# Editing a minibinder against ribonuclease VapC

The binder covers a mostly helical surface of ribonuclease VapC, where a stretch of acidic side chains lies beside aromatic and other nonpolar residues.

Target sequence: MIALDTSAIVAIAMEEAEGDLFEEIVVARSAIVAPPTLLEARMVLTARVPDFAPRFLDNLVGWPSVTVVPFTLDMYRAASDAFLRFGKGRGHRAQLNFGDCLAYAVARTHAAPLLFKGDDFVHTDIEPAHETRA

The starting design is an 80-residue minibinder: SLRRRKDRLYRRFLALARRLRRIAREALATGRGLRQLRAGRREIAAIIAEFPQFGDTQKLRYIRSFHQFVTAVIGDLEAA

A model of the two together, with the target as the first chain:
Amino acid sequence: MIALDTSAIVAIAMEEAEGDLFEEIVVARSAIVAPPTLLEARMVLTARVPDFAPRFLDNLVGWPSVTVVPFTLDMYRAASDAFLRFGKGRGHRAQLNFGDCLAYAVARTHAAPLLFKGDDFVHTDIEPAHETRA
Amino acid sequence: SLRRRKDRLYRRFLALARRLRRIAREALATGRGLRQLRAGRREIAAIIAEFPQFGDTQKLRYIRSFHQFVTAVIGDLEAA
Repeated sequence: MIALDTSAIVAIAMEEAEGDLFEEIVVARSAIVAPPTLLEARMVLTARVPDFAPRFLDNLVGWPSVTVVPFTLDMYRAASDAFLRFGKGRGHRAQLNFGDCLAYAVARTHAAPLLFKGDDFVHTDIEPAHETRA
Repeated sequence: SLRRRKDRLYRRFLALARRLRRIAREALATGRGLRQLRAGRREIAAIIAEFPQFGDTQKLRYIRSFHQFVTAVIGDLEAA
């Protein structure tokens, strides 16, 4: 079981360099995502591809391997801790933004590795769902 | 082997899906590409007809869900 960050969802939707690998991983493994991350992905995608964004996301949440989970109070507590430890402006290399803390919390509370693009989570204690070479 | 044939067909599907996702994204922005989406949908249908022999119900459900996605995009373009 893995958790999805917004960056992974966008990489698949926009066919970024990592998109093919990420799609294969999500299809092959059980994946979880909470509505705030879906909303962030919708906002990012709508800015570029307003008519495609809803069709893509409706399809994604219908994938047999994808489960939408509620964002709970325990996740808020985990996100708050992630902000204090790894948040932008907190003196840590990770520099997690608002959305990053939410995706971190879903992964952490489910003891799941996180699927993400880039370096934001590499310097946290979260396990990557993919190889992070680079 | 049967596993190797499945893997080749699935890789073909993934490549097709990537191409069709790009075409769908561009078509919803421009109104162009409906012929390509219809042709791609027929290719997915052929894969759906062949794939059940491999017994991989999770991958087959994913292939079918992508067929539904292409169908929805075609419907949007036809309604425009």

The binder's helix 1 meets the target's acidic Glu15, Asp20 and Glu23 and the nearby Phe52. Its helix 3 runs along the target's Arg55, Asn59, Trp63 and Pro64.

Every structure and outcome here reflects a computed picture of the interface, and none comes from a lab measurement. Each variant is built on and compared with the current lead, which at first is the starting design.

## R18T, L28V and F66L

In the binder's helix 1, Arg18 forms a salt bridge with target Asp20, and Leu28 rests on target Asp51 and Phe52. In helix 3, Phe66 grazes target Asn59. What happens when all three get smaller?

Result: The variant underperforms badly in silico and is dropped. Thr18 hydrogen-bonds to Asp20, Leu66 has no stable contact, and the binder's Val28 and Arg21 both miss Phe52. Lost charge pairing and thinner packing may both contribute.

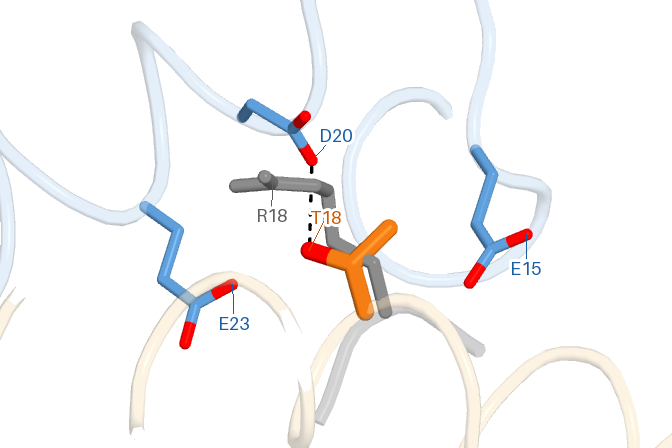
R18T near target Glu15, Asp20 and Glu23, with the old side chain in gray, the new one in orange and target residues in blue. Dashes in these pictures mark polar contacts in a single prediction; a bond that most other predictions lack is treated as absent in the text.

## Y62E

Tyr62, in the binder's helix 3, hydrogen-bonds to target Glu23 and lies against target Val27 and Trp63. Can glutamate take its place?

Result: The edit is computed to be unfavorable, so tyrosine stays. Glu62 touches only target Pro64, where binder Gln58 takes over from binder Arg61. Losing the ring's packing and hydrogen bond probably explains this, and an acid near Glu23 may add repulsion.

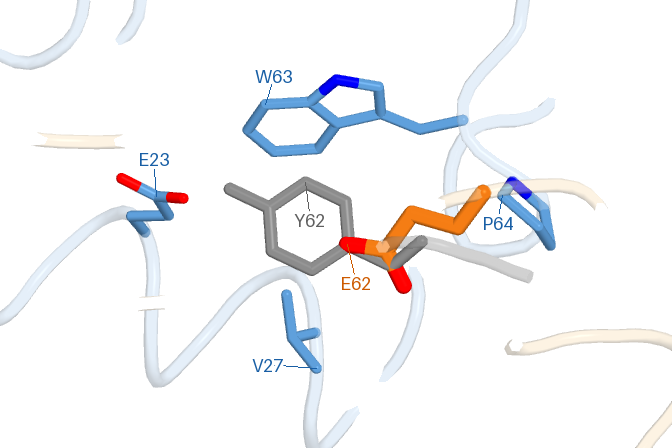
Y62E with target Glu23, Val27, Trp63 and Pro64.

## F69H

Phe69, also in helix 3, sits against target Phe52, Arg55 and Asn59. How does a smaller, more polar ring fare?

Result: The variant is computed to be about level with the current lead and is not kept. His69 leaves Phe52 but retains the other partners and hydrogen-bonds to the backbone of Arg55, which may offset the lost packing.

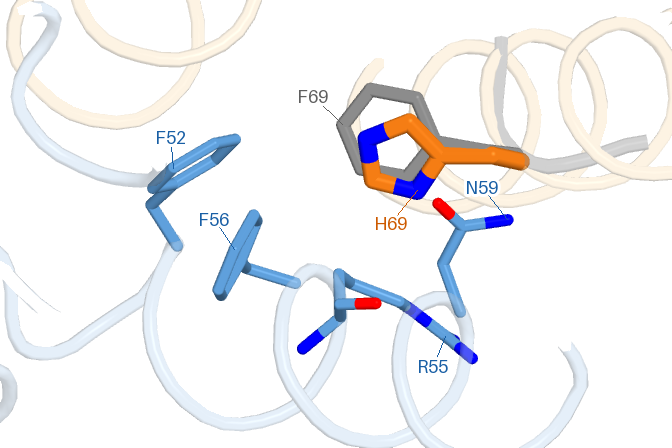
F69H beside target Phe52, Arg55, Phe56 and Asn59.

## S65V

The binder's Ser65, in helix 3, makes a backbone hydrogen bond to target Asn59. What does a branched, nonpolar side chain do here?

Result: S65V is expected to help and enters the current lead. The backbone bond survives, Val65 settles against target Gly62, and binder Tyr62 reaches target Pro64. Glycine has no side chain, so valine plausibly fills space that serine leaves open.

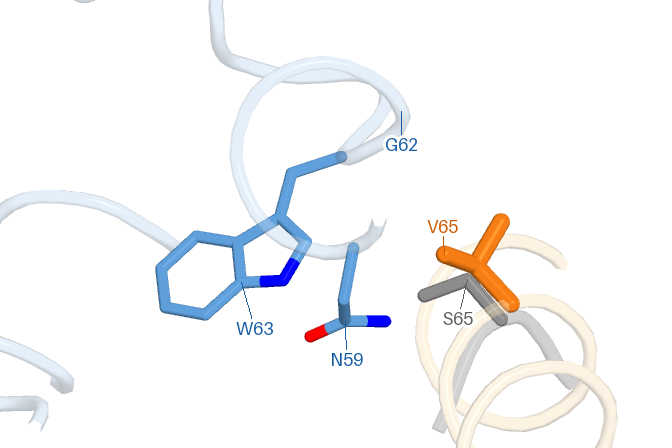
S65V with target Asn59, Gly62 and Trp63.

## Y62V

Binder Tyr62 now touches target Val27, Trp63 and Pro64 while bonding to target Glu23. Is a small hydrophobic residue enough?

Result: Valine is computed to be strongly unfavorable and is discarded. Only the Pro64 contact remains. Valine seems too short to span this patch, and it has no hydroxyl to offer Glu23.

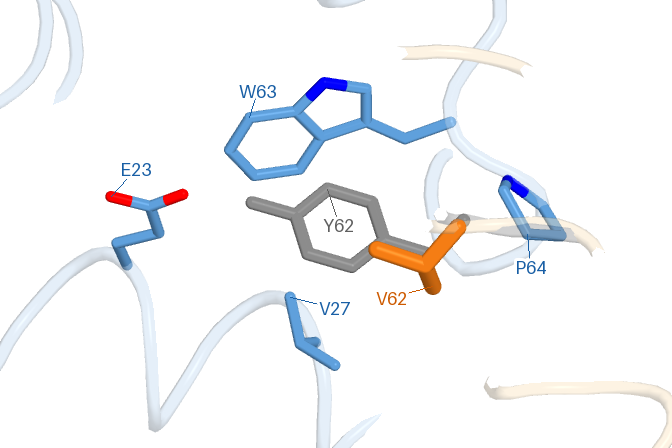
Y62V beside target Glu23, Val27, Trp63 and Pro64.

## F66N

The binder's Phe66 only brushes target Asn59. What follows from trading its large ring for a small amide?

Result: The variant outperforms the current lead in silico and replaces it. Asn66 makes no lasting target contact in this model, so the contacts do not explain the gain.

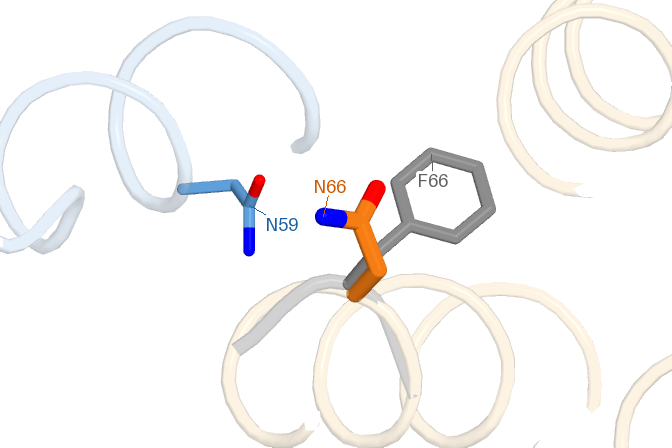
F66N near target Asn59.

## R18E, F69Y and D76F

Binder Arg18 now pairs with target Asp20, Glu23 and Glu24. In helix 3, Phe69 lies on target Phe52, Arg55 and Asn59, and Asp76 forms a salt bridge with that same arginine. What if one charge is reversed, the ring gains a hydroxyl and the other charge is removed?

Result: Together the edits are expected to hurt greatly, and none is kept. The binder cannot be placed reliably, so its new contacts are unknown. Repulsion at Glu18 and the lost pairing with Arg55 are plausible causes.

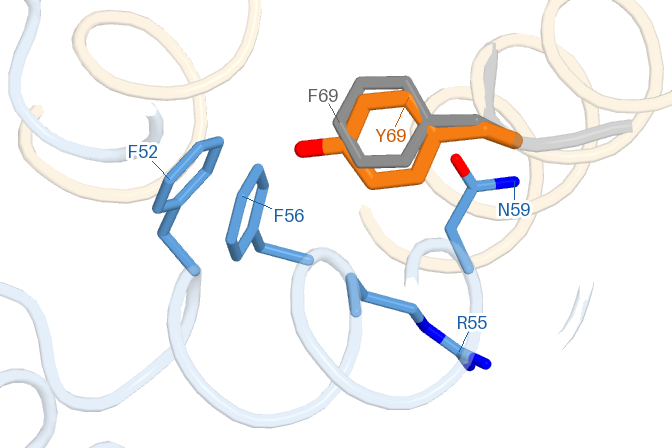
F69Y, with the variant laid onto the earlier design's pose, beside target Phe52, Arg55, Phe56 and Asn59.

## V65Q

Binder Val65 holds the backbone hydrogen bond to target Asn59. How does a longer, polar side chain compare?

Result: Glutamine underperforms in silico, and valine stays. Gln65 touches target Gly62 and bonds to the backbone of target Trp63, but the Asn59 bond disappears. A compact residue may fit this close approach more easily.

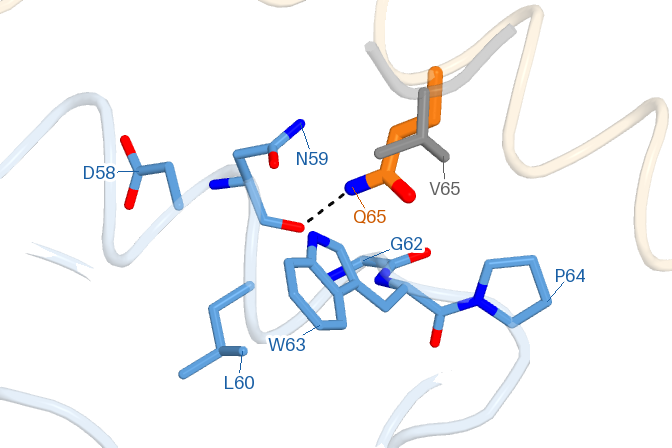
V65Q among target Asp58, Asn59, Leu60, Gly62, Trp63 and Pro64.

## R64E

Arg64, in the binder's helix 3, has no consistent partner on the target. Does reversing its charge matter?

Result: The edit is computed to be roughly neutral, and the current lead stands. Glu64 finds no partner either, which probably explains the tolerance.

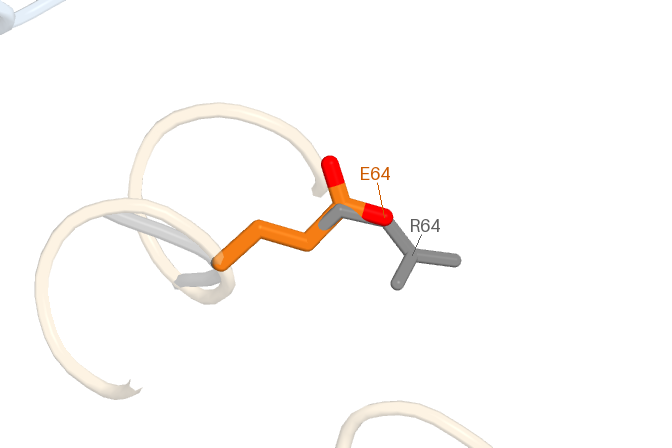
R64E, with no target residue close enough to be drawn.

## R25Y, F69M and V73Q

Arg25, in the binder's helix 1, pairs with target Glu15, bonds to the backbone of target Ala13 and lies along target Met14, Val49 and Phe52. In helix 3, Phe69 covers target Phe52, Arg55 and Asn59, while Val73 also meets Arg55. What comes of replacing all three?

Result: The combination is computed to be highly unfavorable and is set aside. Tyr25 keeps everything but the salt bridge, Gln73 still meets Arg55, and Met69 touches only Asn59. Binder Arg21 picks up Glu15 but leaves target Phe56, and binder Leu28 leaves Phe52. Poorer coverage of the aromatic patch may be responsible, though no edit can be singled out.

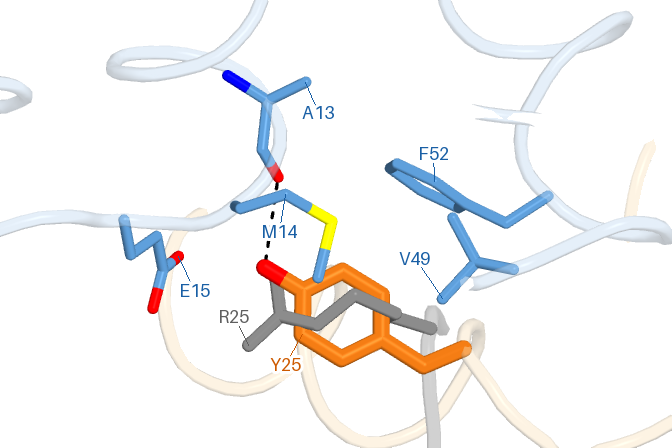
R25Y with target Ala13, Met14, Glu15, Val49 and Phe52.

## R22E, A24I and R61V

In the binder's helix 1, Arg22 skims target Glu15 and Ala24 just reaches target Phe52. In helix 3, Arg61 leans on target Pro64. How do an acid and two branched side chains suit these places?

Result: In silico, the variant underperforms by a wide margin and is dropped. Ile24 presses on Phe52, Val61 keeps Pro64, and binder Phe69 gains target Phe56, but Glu22 sits near the like charge of Glu15. Repulsion is one possible cause, and a poor fit of the branched residues in their helices is another.

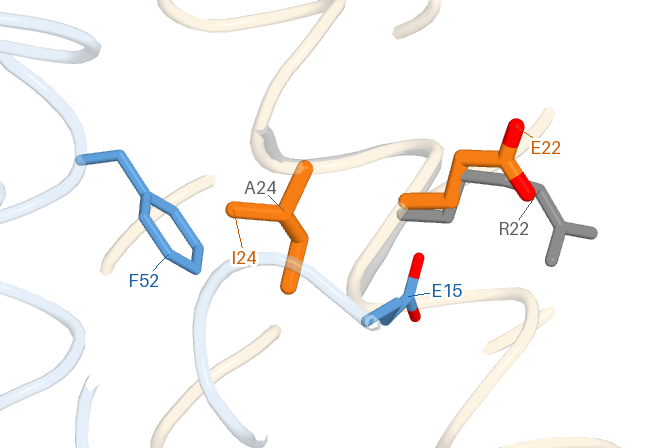
R22E and A24I beside target Glu15 and Phe52.

## R22E

Binder Arg22 has only its glancing contact with target Glu15. What does the charge reversal do alone?

Result: It is expected to make little difference and is not adopted. Glu22 has no stable contact, and the Glu15 salt bridge passes from binder Arg25 to binder Arg21. The previous loss therefore seems to involve A24I, R61V or the edits in combination.

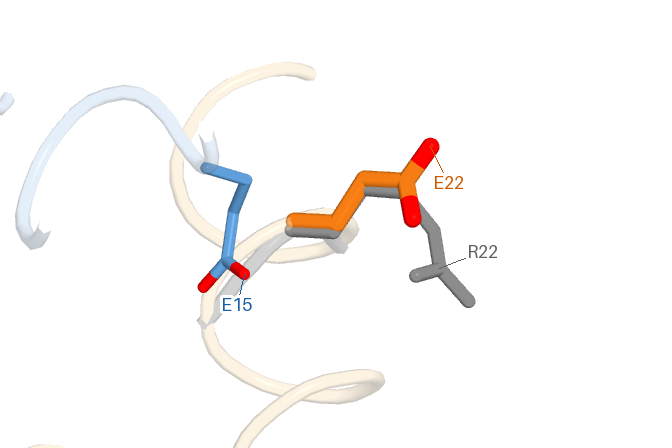
R22E near target Glu15.

## Y10F, A17I and R64E

Tyr10, in the binder's helix 1, lightly touches target Val27, while binder Ala17 and Arg64 have no regular partners. What happens when two edits make helix 1 more hydrophobic and position 64 turns acidic?

Result: The set is computed to be favorable, and the variant becomes the current lead. Phe10 rests on Val27, Ile17 grazes target Glu23, and Glu64 stays unengaged. Binder Arg18 adds a hydrogen bond to the backbone of target Asp20, binder Asn66 bonds to target Asn59, and binder Ala24 settles on target Phe52, though binder Arg25 leaves target Val49. Since R64E alone changes little, the helix 1 edits probably contribute, but their shares are unknown.

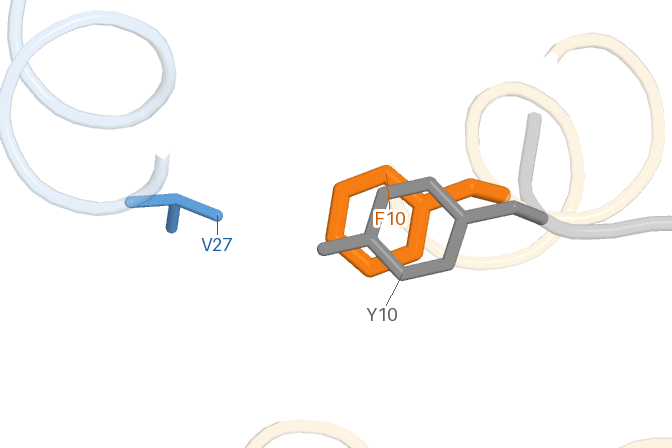
Y10F beside target Val27.

## Y62R

Binder Tyr62 still bonds to target Glu23 and covers target Val27, Trp63 and Pro64. What does a positive charge bring next to that acid?

Result: Arginine is expected to hurt, so tyrosine remains. Arg62 forms a salt bridge with Glu23 and keeps Trp63 and Pro64, but loses Val27. Charge pairing apparently cannot replace the ring's broad fit.

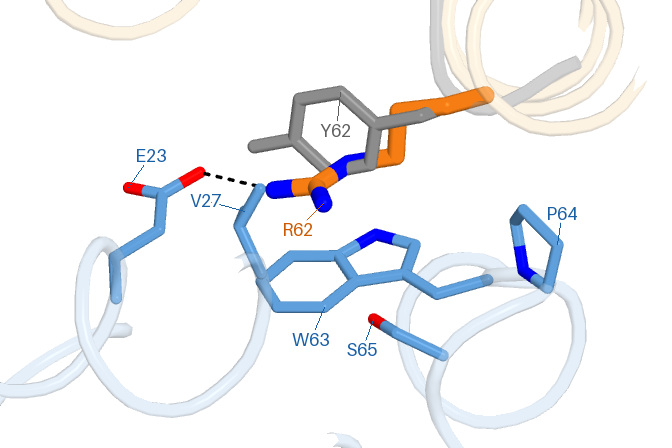
Y62R with the target's Glu23, Val27, Trp63, Pro64 and Ser65.

## Q36L

Gln36 lies in the binder's helix 2 and makes no lasting target contact. Does a hydrophobic residue change anything?

Result: The variant roughly matches the current lead in silico and is not carried forward. Leu36 also stays off the target, the likely reason it matters so little.

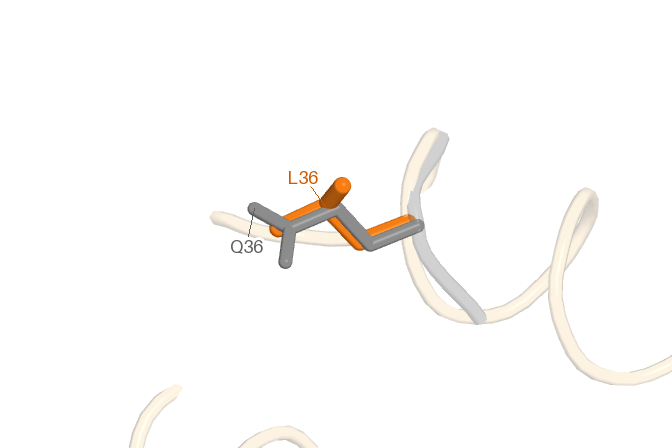
Q36L, with no target residue near enough to show.

## R61K

Binder Arg61 rests against target Pro64. Can lysine do the same job?

Result: The swap is computed to be about neutral, and arginine is retained. Lys61 also meets Pro64, presumably because both side chains offer a long aliphatic stem.

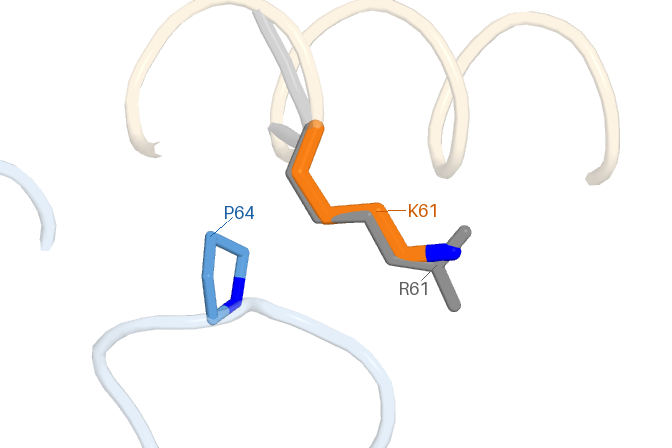
R61K next to target Pro64.

## R18E, Y62A and D76Y

Binder Arg18 pairs with target Asp20, Glu23 and Glu24, and binder Asp76 with target Arg55. Binder Tyr62 spans target Glu23, Val27, Trp63 and Pro64. How does the interface respond when all three change?

Result: The variant underperforms severely in silico and is discarded. No dependable binding arrangement emerges, so contacts cannot be read. Placing an acid among acids, removing the ring at position 62 and giving up the Arg55 pairing could each contribute.

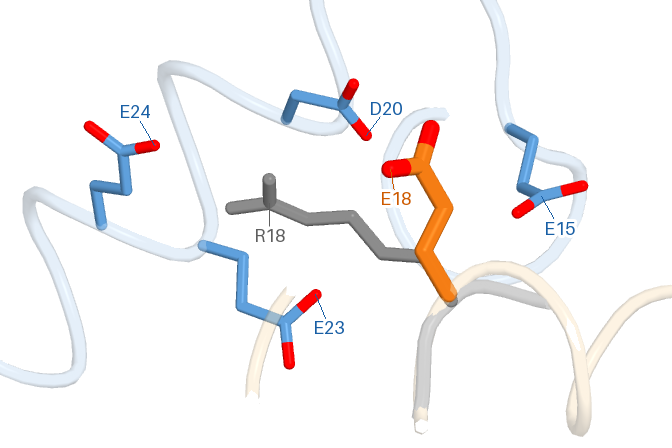
R18E, with the variant overlaid on the earlier design's pose, near target Glu15, Asp20, Glu23 and Glu24.

## R25K

Binder Arg25 pairs with target Glu15, bonds to the backbone of target Ala13 and touches target Met14 and Phe52. How does a shorter cation fare?

Result: Lysine is expected to do about as well, and the current lead is unchanged. Lys25 keeps Ala13 and Phe52 and gains target Val49, while losing Met14 and Glu15. This suggests that the salt bridge at this position is dispensable.

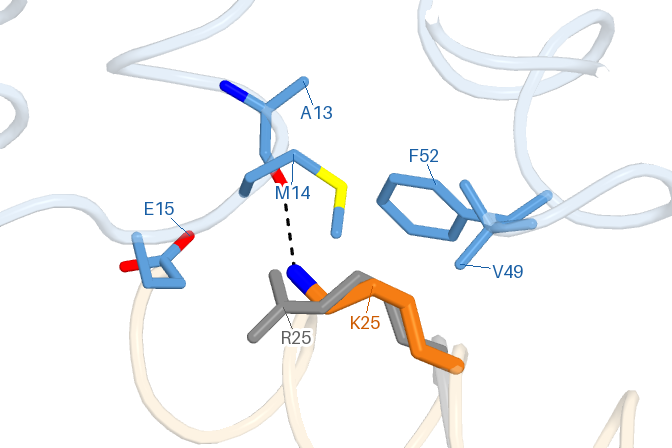
R25K with target Ala13, Met14, Glu15, Val49 and Phe52.

## The design with Y10F, A17I, R64E, S65V and F66N

The best design overall carries these five edits and far outperforms the start in silico, with a confidently predicted interface.

Final sequence: SLRRRKDRLFRRFLALIRRLRRIAREALATGRGLRQLRAGRREIAAIIAEFPQFGDTQKLRYIEVNHQFVTAVIGDLEAA

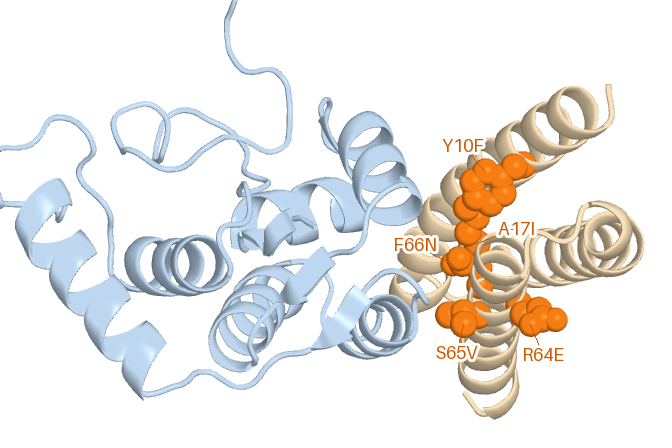
The whole final complex, with the target in pale blue, the binder in pale orange and side chains that differ from the start as orange spheres.

## What this target wants from a binder

On the binder's helix 1, the predictions favor positive side chains facing the target's acids. Binder Arg18 and Arg21 serve the cluster of target Asp20, Glu23 and Glu24, although Arg18 is only edited in combinations and Arg21 is never edited. Binder position 25 accepts arginine or lysine. Nonpolar residues flank these charges, with binder Phe10 on target Val27 and binder Ala24 and Leu28 on target Phe52.

On helix 3, the clearest preference is for Tyr62, which combines packing with a hydrogen bond. The predictions also favor compact valine at 65 and asparagine over phenylalanine at 66. Either phenylalanine or histidine serves at 69, and binder Asp76 complements target Arg55. Binder positions 22, 36, 61 and 64 tolerate the single edits tried.

The predictions argue against replacing binder Tyr62 with a small or charged residue, or lengthening Val65 to glutamine. They also disfavor combinations that take the positive charge from position 18 while stripping away other salt bridges or nonpolar packing.